The starting design is an antibody Fv that sits across a loop-rich face of molybdopterin-guanine dinucleotide biosynthesis protein B from Paenibacillus. All structures and binding effects described here are computed, not measured.

Target sequence: MPTDINSHHSAHSQQQQTPFVFQIVGYKNSGKTTLLSQLTRQLKQAGYSVGTAKHDAHEFTMDTPGTDTWQHQEAGADITAISSASRSAIISNRTEPLTALISYMQHVDFVLVEGFKQEYHPKLVLLRNPSDETLLQLSNIVMIASWDSFDIPIHHASPTFGVSDTDAIYNHLLTLHPFPPK

Starting design: VH: QVQLVQSGAEVKKPGASVKVSCRASGYTFTNLDISWVRQAPGQGLEWMGWIFSFVDESDYSQKLQGRVTMTTDTSTNTVYMELRTLQSDDTAVYYCARLLLSYDSSGTYTGKYVWGQGTTVTVSS VL: DVVMTQSPLSLPVTLGQPASISCRSSQSLLTSSGNSYLNWFQQGPGQSPRRLIYKASNRDSGVPDRFSGSGSGTDFTLKISRVEAEDVGVYYCMQSLELLHTFGGGTKVEIK

A model of the two together, with the target as the first chain:
Amino acid sequence: MPTDINSHHSAHSQQQQTPFVFQIVGYKNSGKTTLLSQLTRQLKQAGYSVGTAKHDAHEFTMDTPGTDTWQHQEAGADITAISSASRSAIISNRTEPLTALISYMQHVDFVLVEGFKQEYHPKLVLLRNPSDETLLQLSNIVMIASWDSFDIPIHHASPTFGVSDTDAIYNHLLTLHPFPPK
Amino acid sequence: QVQLVQSGAEVKKPGASVKVSCRASGYTFTNLDISWVRQAPGQGLEWMGWIFSFVDESDYSQKLQGRVTMTTDTSTNTVYMELRTLQSDDTAVYYCARLLLSYDSSGTYTGKYVWGQGTTVTVSS
Amino acid sequence: DVVMTQSPLSLPVTLGQPASISCRSSQSLLTSSGNSYLNWFQQGPGQSPRRLIYKASNRDSGVPDRFSGSGSGTDFTLKISRVEAEDVGVYYCMQSLELLHTFGGGTKVEIK
């Protein structure tokens, strides 16, 4: 349990650690993964810990056919866990809501979420095409990132950035939940 | 003053290829999102395609699929458009263009559509 | 592809008089947000194109107020309230609803 021993320099800080959950939403090919990855790199470079979650509308594969854990899954295991010297993974054969996924990541500073459009966390909306404007009806929009090659001047209460203005997007993200510099 | 500055005029024979450059100047981009449009003599404007370096993606008009490639060089802030297997009806002025989105601190739109000066490509035997 | 049809193809005008150019789209350019993604460009002789109007009716920065755009969905109009000598050139509509944009055939405006 890292919460009680590893935080001796501030034993109380573990009870105060609540991740800032931030969604990046957009339609297919809008740049969600590219932006999430860029923000993750910037947060890591600044010394923050980062969790990620993604909604996938299709079946996904995260295991390799023929491995021991793949064979456990083929035998009907409902949950399979693996641990090595440097990594661990858990595969669960049930749908889980975003709140449950976040509960596995309570010890990180940020949780960046790709998708889950109907959830109520602070979110950045990516606009690539004019039809994407329907996404402006979503709740709790705190940033809009627009593709530079399309004519989408946005009248919205939230600040709008060019999708390529990654430093400006990052800096604004940090203003949304003040964290101590690392 | 944001500018798109294109490479100079080219004369080519049928079957050759041409590579036109488009350099962004006047500010530093973190991406090179550029569209290409051409205009044959006495004709209207034809949209060729775009490149979005943010996601390393390009998409071309169906007419040009297989003959056109767009690439970037971020170290020089330059986009290239290469058109292969040239034919006489590829004779045209080739433009690069970009919508520059800009918002002031109040959220007021101040951007504009920026065009390069054009590059004349002549395809003749 | 979205087909853009302009009329007239040639528009001789008298200085100081109004001019009107029509553009029709093969499909609606209107989104659920109420915006129609139709642009107007002007190209003077020997010059690069310049955008005049975006989203059907919004003038771009630096465009004189004698230019106005109207219309929605499939039918659009560019008006010049009083034509000046500098307005000579070819005018193009362009749809930007689809990722691969398409232009109208152009309208040549010239002083008669």

Heavy- and light-chain residues carry the prefixes H: and L:, target residues carry none, and numbering is sequential along each chain. CDR-H2 rests against T34, L35, W147 and V163, CDR-H3 follows the stretch from S146 to P153, and CDR-L1 hydrogen-bonds to E133. Each mutant is compared with the reference, the best design up to that point.

Introducing H:V55L/L:L99I lowers the predicted affinity. In the reference, H:V55 of CDR-H2 lies against W147, while L:L99 of CDR-L3 grazes R128 and N129. Both replacements are conservative, but the mutant cannot be placed reliably, so its contacts offer no explanation.

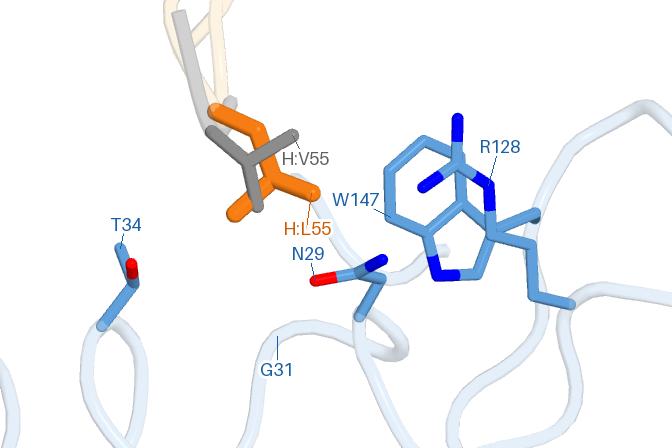
H:V55L near T34, R128 and W147, with the old side chain gray, the new one orange and target residues blue. In every panel, a dashed line is a polar contact in that particular model; some don't hold up in repeat predictions, and the text doesn't count them.

The H:E57A/L:S33G mutant's engagement with the target is predicted to weaken. The replacements remove a CDR-H2 carboxylate paired with R128 and a CDR-L1 hydroxyl bonded to E133. Either loss could matter, and no dependable pose emerges.

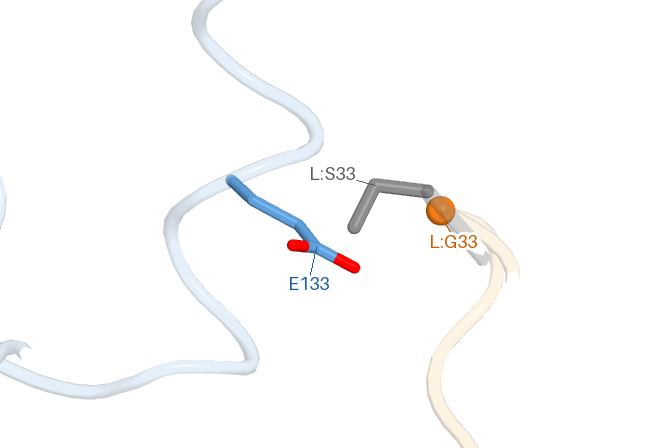
L:S33G beside E133.

For H:L99Q/L:T31H, computed affinity is down, and the binding mode is uncertain. H:L99 of CDR-H3 originally touches S149 and D151, while L:T31 meets P130 and hydrogen-bonds to E133. A polar amide or a bulkier imidazole may disturb these fits.

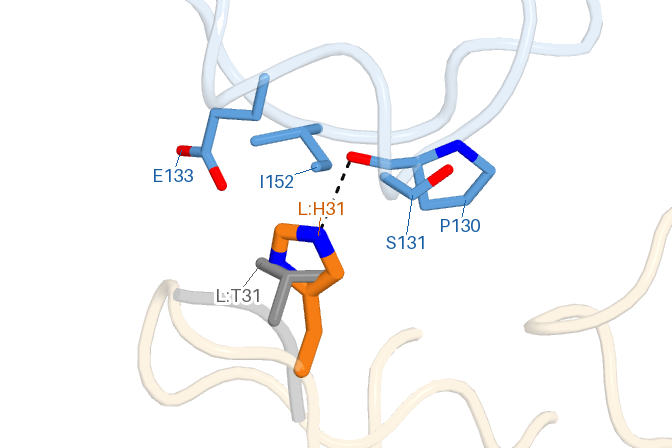
L:T31H with P130, S131, E133 and I152.

Introducing L:S33G/L:Y54E leaves predicted affinity about the same, and the reference stands. Glycine gives up the bond to E133, and the framework glutamate trades packing on P153 for proximity to the like-charged D151. A new salt bridge from L:K55 to D151 may compensate.

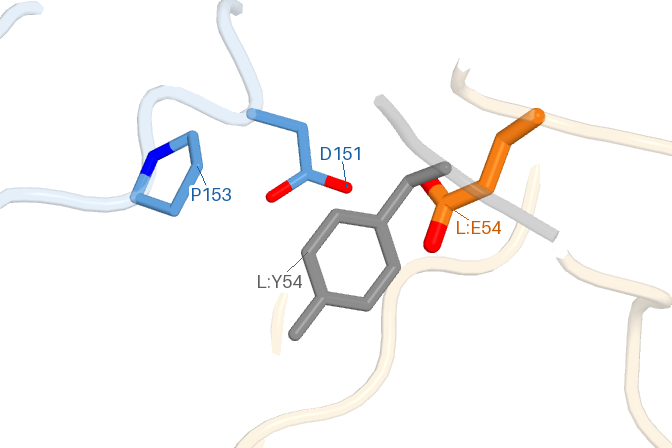
L:Y54E near D151 and P153.

The H:Y109L mutant's modelled engagement strengthens, making it the reference. Where this CDR-H3 tyrosine leans on P153, leucine settles against I152, T160 and F161, a largely nonpolar patch that plausibly suits its branched side chain. Nearby, H:Y103 moves from T160 to F161 and gains a hydrogen bond to D165.

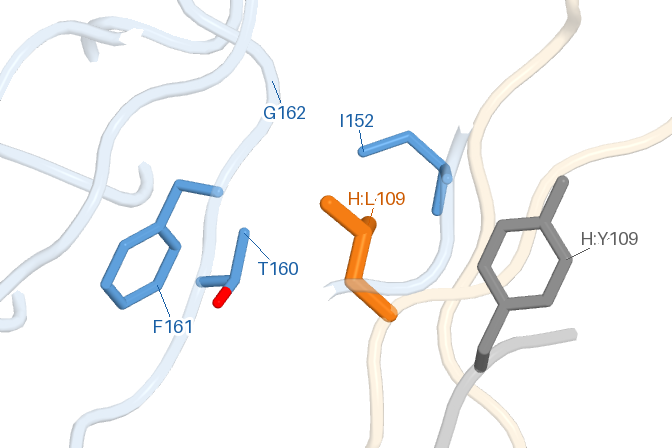
H:Y109L with I152, T160 and F161, the old binder superposed on the new pose.

For H:F54Y/H:V55L, predicted affinity is sharply down, with no trustworthy pose. In the reference, H:F54 nestles among T34, L35, W147, V163 and S164, and H:V55 also touches W147. An added hydroxyl may be hard to bury there, although its effect is not isolated.

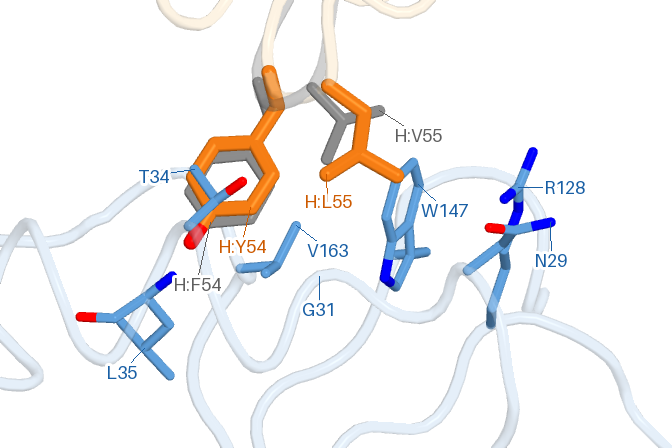
H:F54Y/H:V55L among T34, L35, W147 and V163.

Introducing H:V55K greatly lowers the computed affinity. A long, charged side chain replaces the compact valine against W147. That packing may be disrupted in this background, but the mutant's placement is too uncertain to tell.

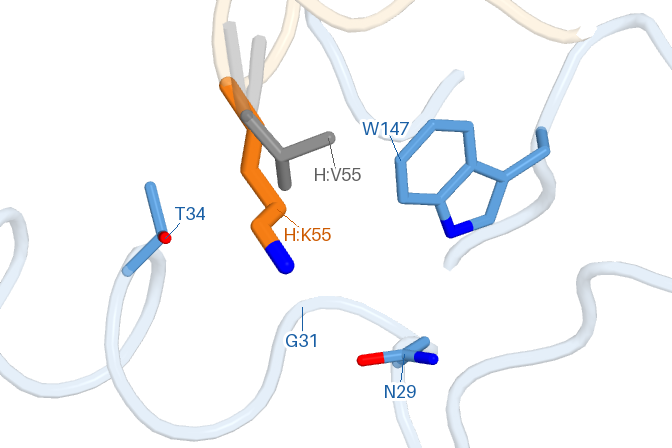
H:V55K near G31, T34 and W147.

The H:G111R/L:H101R mutant's engagement is predicted to intensify, and both replacements are carried forward. The pose shifts. Whereas the CDR-H3 glycine only brushes I152, H:R111 forms a salt bridge with D148, lies against D151, and hydrogen-bonds to S146 and the backbone of S146 and W147. In CDR-L3, L:R101 bonds to the S149 backbone, where histidine has no lasting partner. Arginine's charge and hydrogen-bond donors appear well matched to this acidic loop, though the gain belongs to the pair.

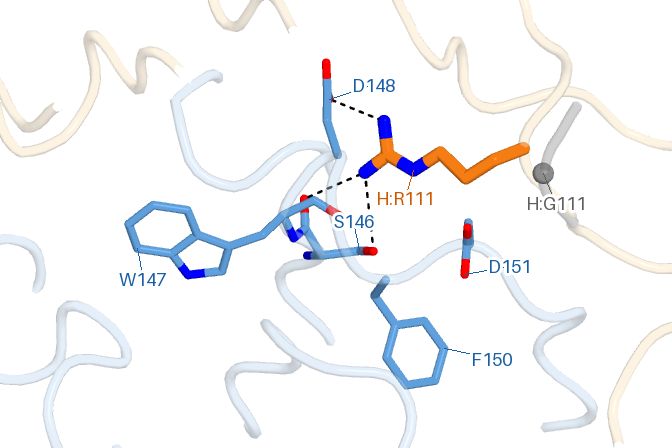
H:G111R with S146, W147, D148 and D151, the old binder superposed on the new pose.

For H:L99Y/L:R101Q, expected affinity falls steeply, and no reliable complex is obtained. Tyrosine may crowd the space that leucine occupies against D148 and D151, while glutamine removes a positive charge and may forfeit the bond to the S149 backbone.

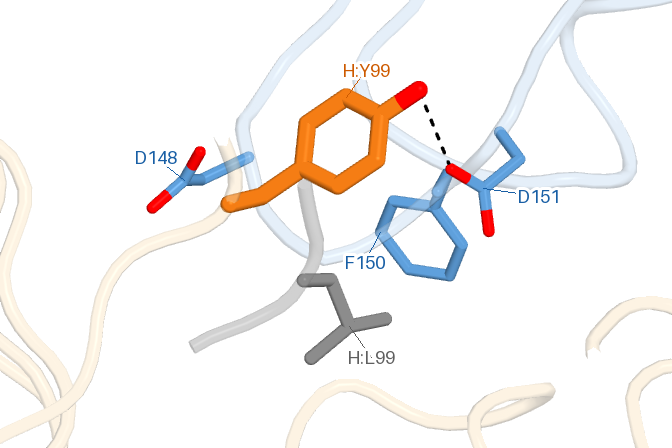
H:L99Y beside D148, F150 and D151.

Introducing H:W50T/L:K55R reduces predicted affinity. The CDR-H2 tryptophan covers D148 and S149, whereas threonine makes no persistent contact. In CDR-L2, arginine keeps lysine's contact with I152 and adds P153 and a bond to the D151 backbone. These additions apparently fail to offset the missing ring and the CDR-H3 contacts lost alongside it.

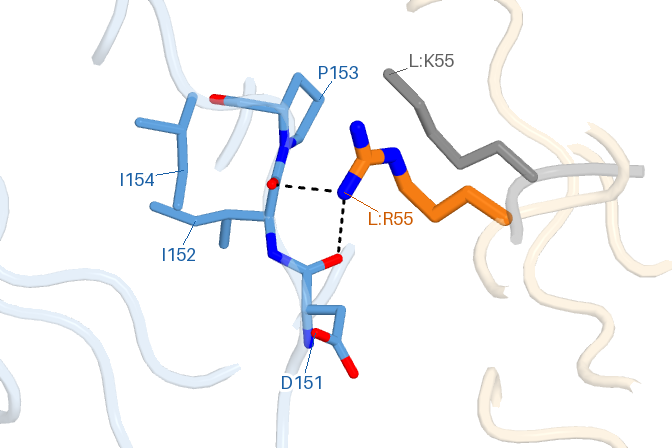
L:K55R with D151, I152 and P153, the old binder superposed on the new pose.

The H:V55L mutant's computed engagement remains steady, and the replacement is not kept. Leucine retains W147 and also reaches G31 and T34, without evident benefit. This tolerance casts suspicion on its earlier partners, L:L99I and H:F54Y, although the background has since changed.

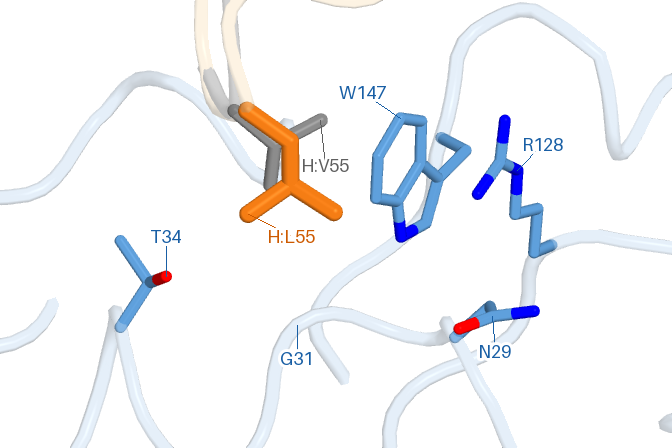
H:V55L with G31, T34 and W147.

For H:R111M/L:S96G, modelled affinity is down. Methionine lies against I152 and P153, abandoning arginine's salt bridge and hydrogen bonds, and H:W50 loses D148 and S149. Because L:S96 of CDR-L3 and its replacement only skim the target, the missing arginine is the likelier cause.

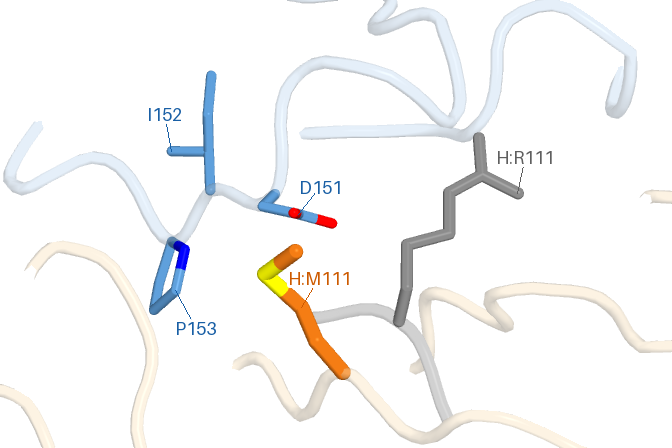
H:R111M with D151, I152 and P153, the old binder superposed on the new pose.

Introducing H:V55K/H:S105D raises predicted affinity, and this mutant becomes the reference. Lysine rests on T34 instead of valine's W147, while H:S53 and the H:F54 backbone gain hydrogen bonds to S164. Neither serine nor aspartate at H:105 in CDR-H3 holds a steady contact. Since H:V55K alone was strongly unfavorable earlier, its effect may depend on the aspartate or the intervening arginines; the contacts do not settle which.

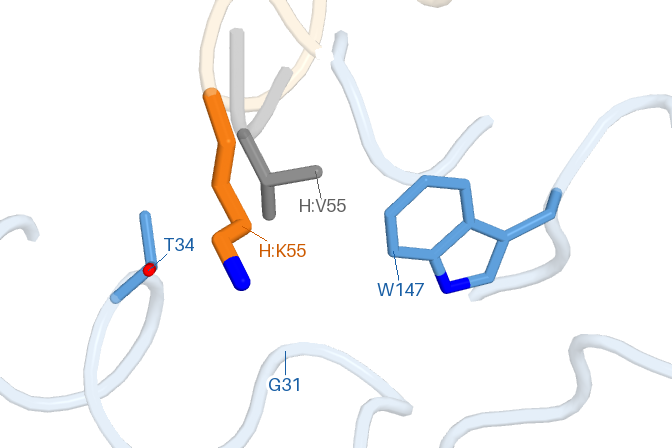
H:V55K beside G31, T34 and W147.

The H:Y113L/L:S96A mutant's engagement is expected to fade markedly. Leucine cannot reproduce the CDR-H3 tyrosine's hydrogen bond to D151, while L:96 remains marginal at P130. The pose shifts, and H:L109 loses both T160 and its backbone pairing with I154, suggesting that the tyrosine helps hold the loop in register.

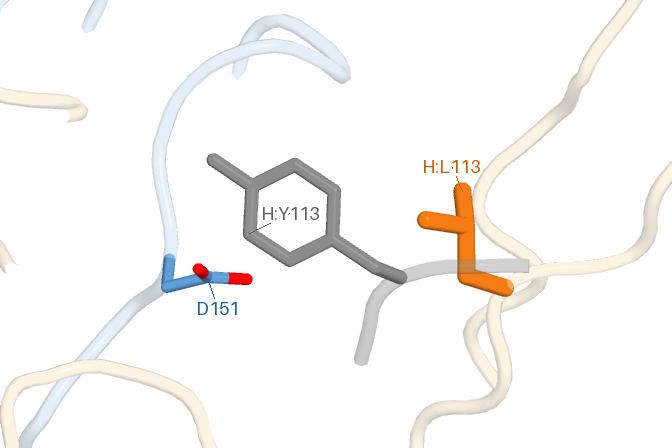
H:Y113L beside D151.

For H:L99K/H:L101M, computed affinity is far lower. Lysine turns leucine's packing on D151 into a salt bridge and bonds to the backbone of D148 and F150, but H:R98 loses its bridge to D148. Methionine only grazes F161 and G162, where leucine sits against T160 and F161. New polar contacts seemingly cannot repay the loss of established ones and of this packing.

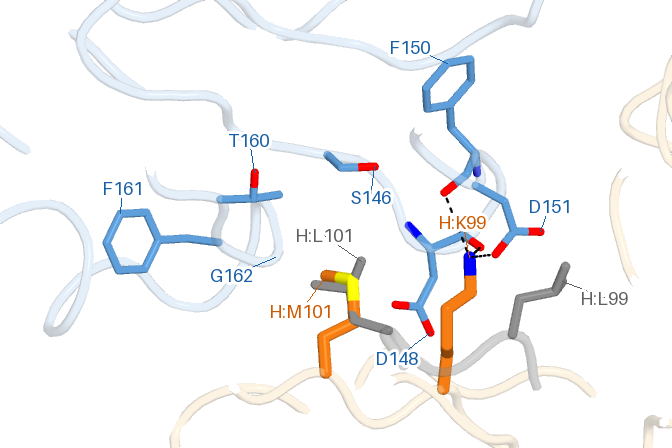
H:L99K/H:L101M with D148, F150, D151, T160 and F161.

Introducing H:S53I/H:F54V lowers the expected affinity. Isoleucine loses serine's hydrogen bond to S164. Valine still touches V163 and S164, but gives up G31, T34, L35, W147 and the backbone bond to S164, probably leaving the pocket underfilled.

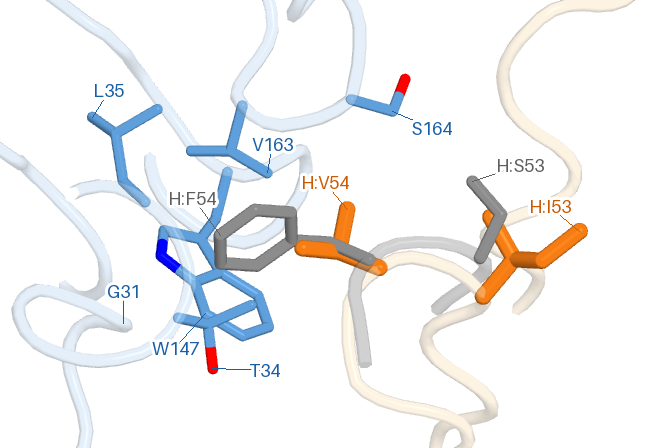
H:S53I/H:F54V among T34, L35, W147, V163 and S164.

The best design overall therefore carries H:V55K/H:S105D/H:Y109L/H:G111R/L:H101R. It has a confidently modelled interface and is predicted to bind far better than the start.

Final design: VH: QVQLVQSGAEVKKPGASVKVSCRASGYTFTNLDISWVRQAPGQGLEWMGWIFSFKDESDYSQKLQGRVTMTTDTSTNTVYMELRTLQSDDTAVYYCARLLLSYDDSGTLTRKYVWGQGTTVTVSS VL: DVVMTQSPLSLPVTLGQPASISCRSSQSLLTSSGNSYLNWFQQGPGQSPRRLIYKASNRDSGVPDRFSGSGSGTDFTLKISRVEAEDVGVYYCMQSLELLRTFGGGTKVEIK

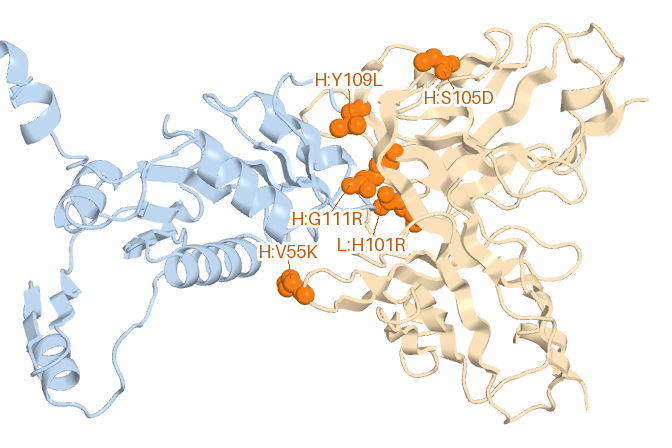
The final complex, with the target pale blue, the binder pale orange and side chains that differ from the start as orange spheres.

Against this target, the predictions favor well-placed cations and hydrogen-bond donors around the acidic D148–D151 loop: arginine at H:98, H:111, L:51 and L:101, and tyrosine at H:113. They also favor nonpolar packing, with tryptophan at H:50 over D148 and S149, leucine at H:99 against D151, leucines at H:101 and H:109 on the T160–F161 strand, and phenylalanine at H:54 between L35, W147 and V163. At the edges, the preferred design keeps H:S53 bonded to S164, H:E57 and H:D59 paired with R128, and light-chain donors facing E133.

The changes to avoid, mostly inferred from paired replacements, are shrinking the aromatic anchors, adding a hydroxyl at H:54, removing the introduced arginines, and adding charge at the expense of existing salt bridges. Lysine at H:55 is favored only in the company of the other retained replacements and should not be assumed to help alone.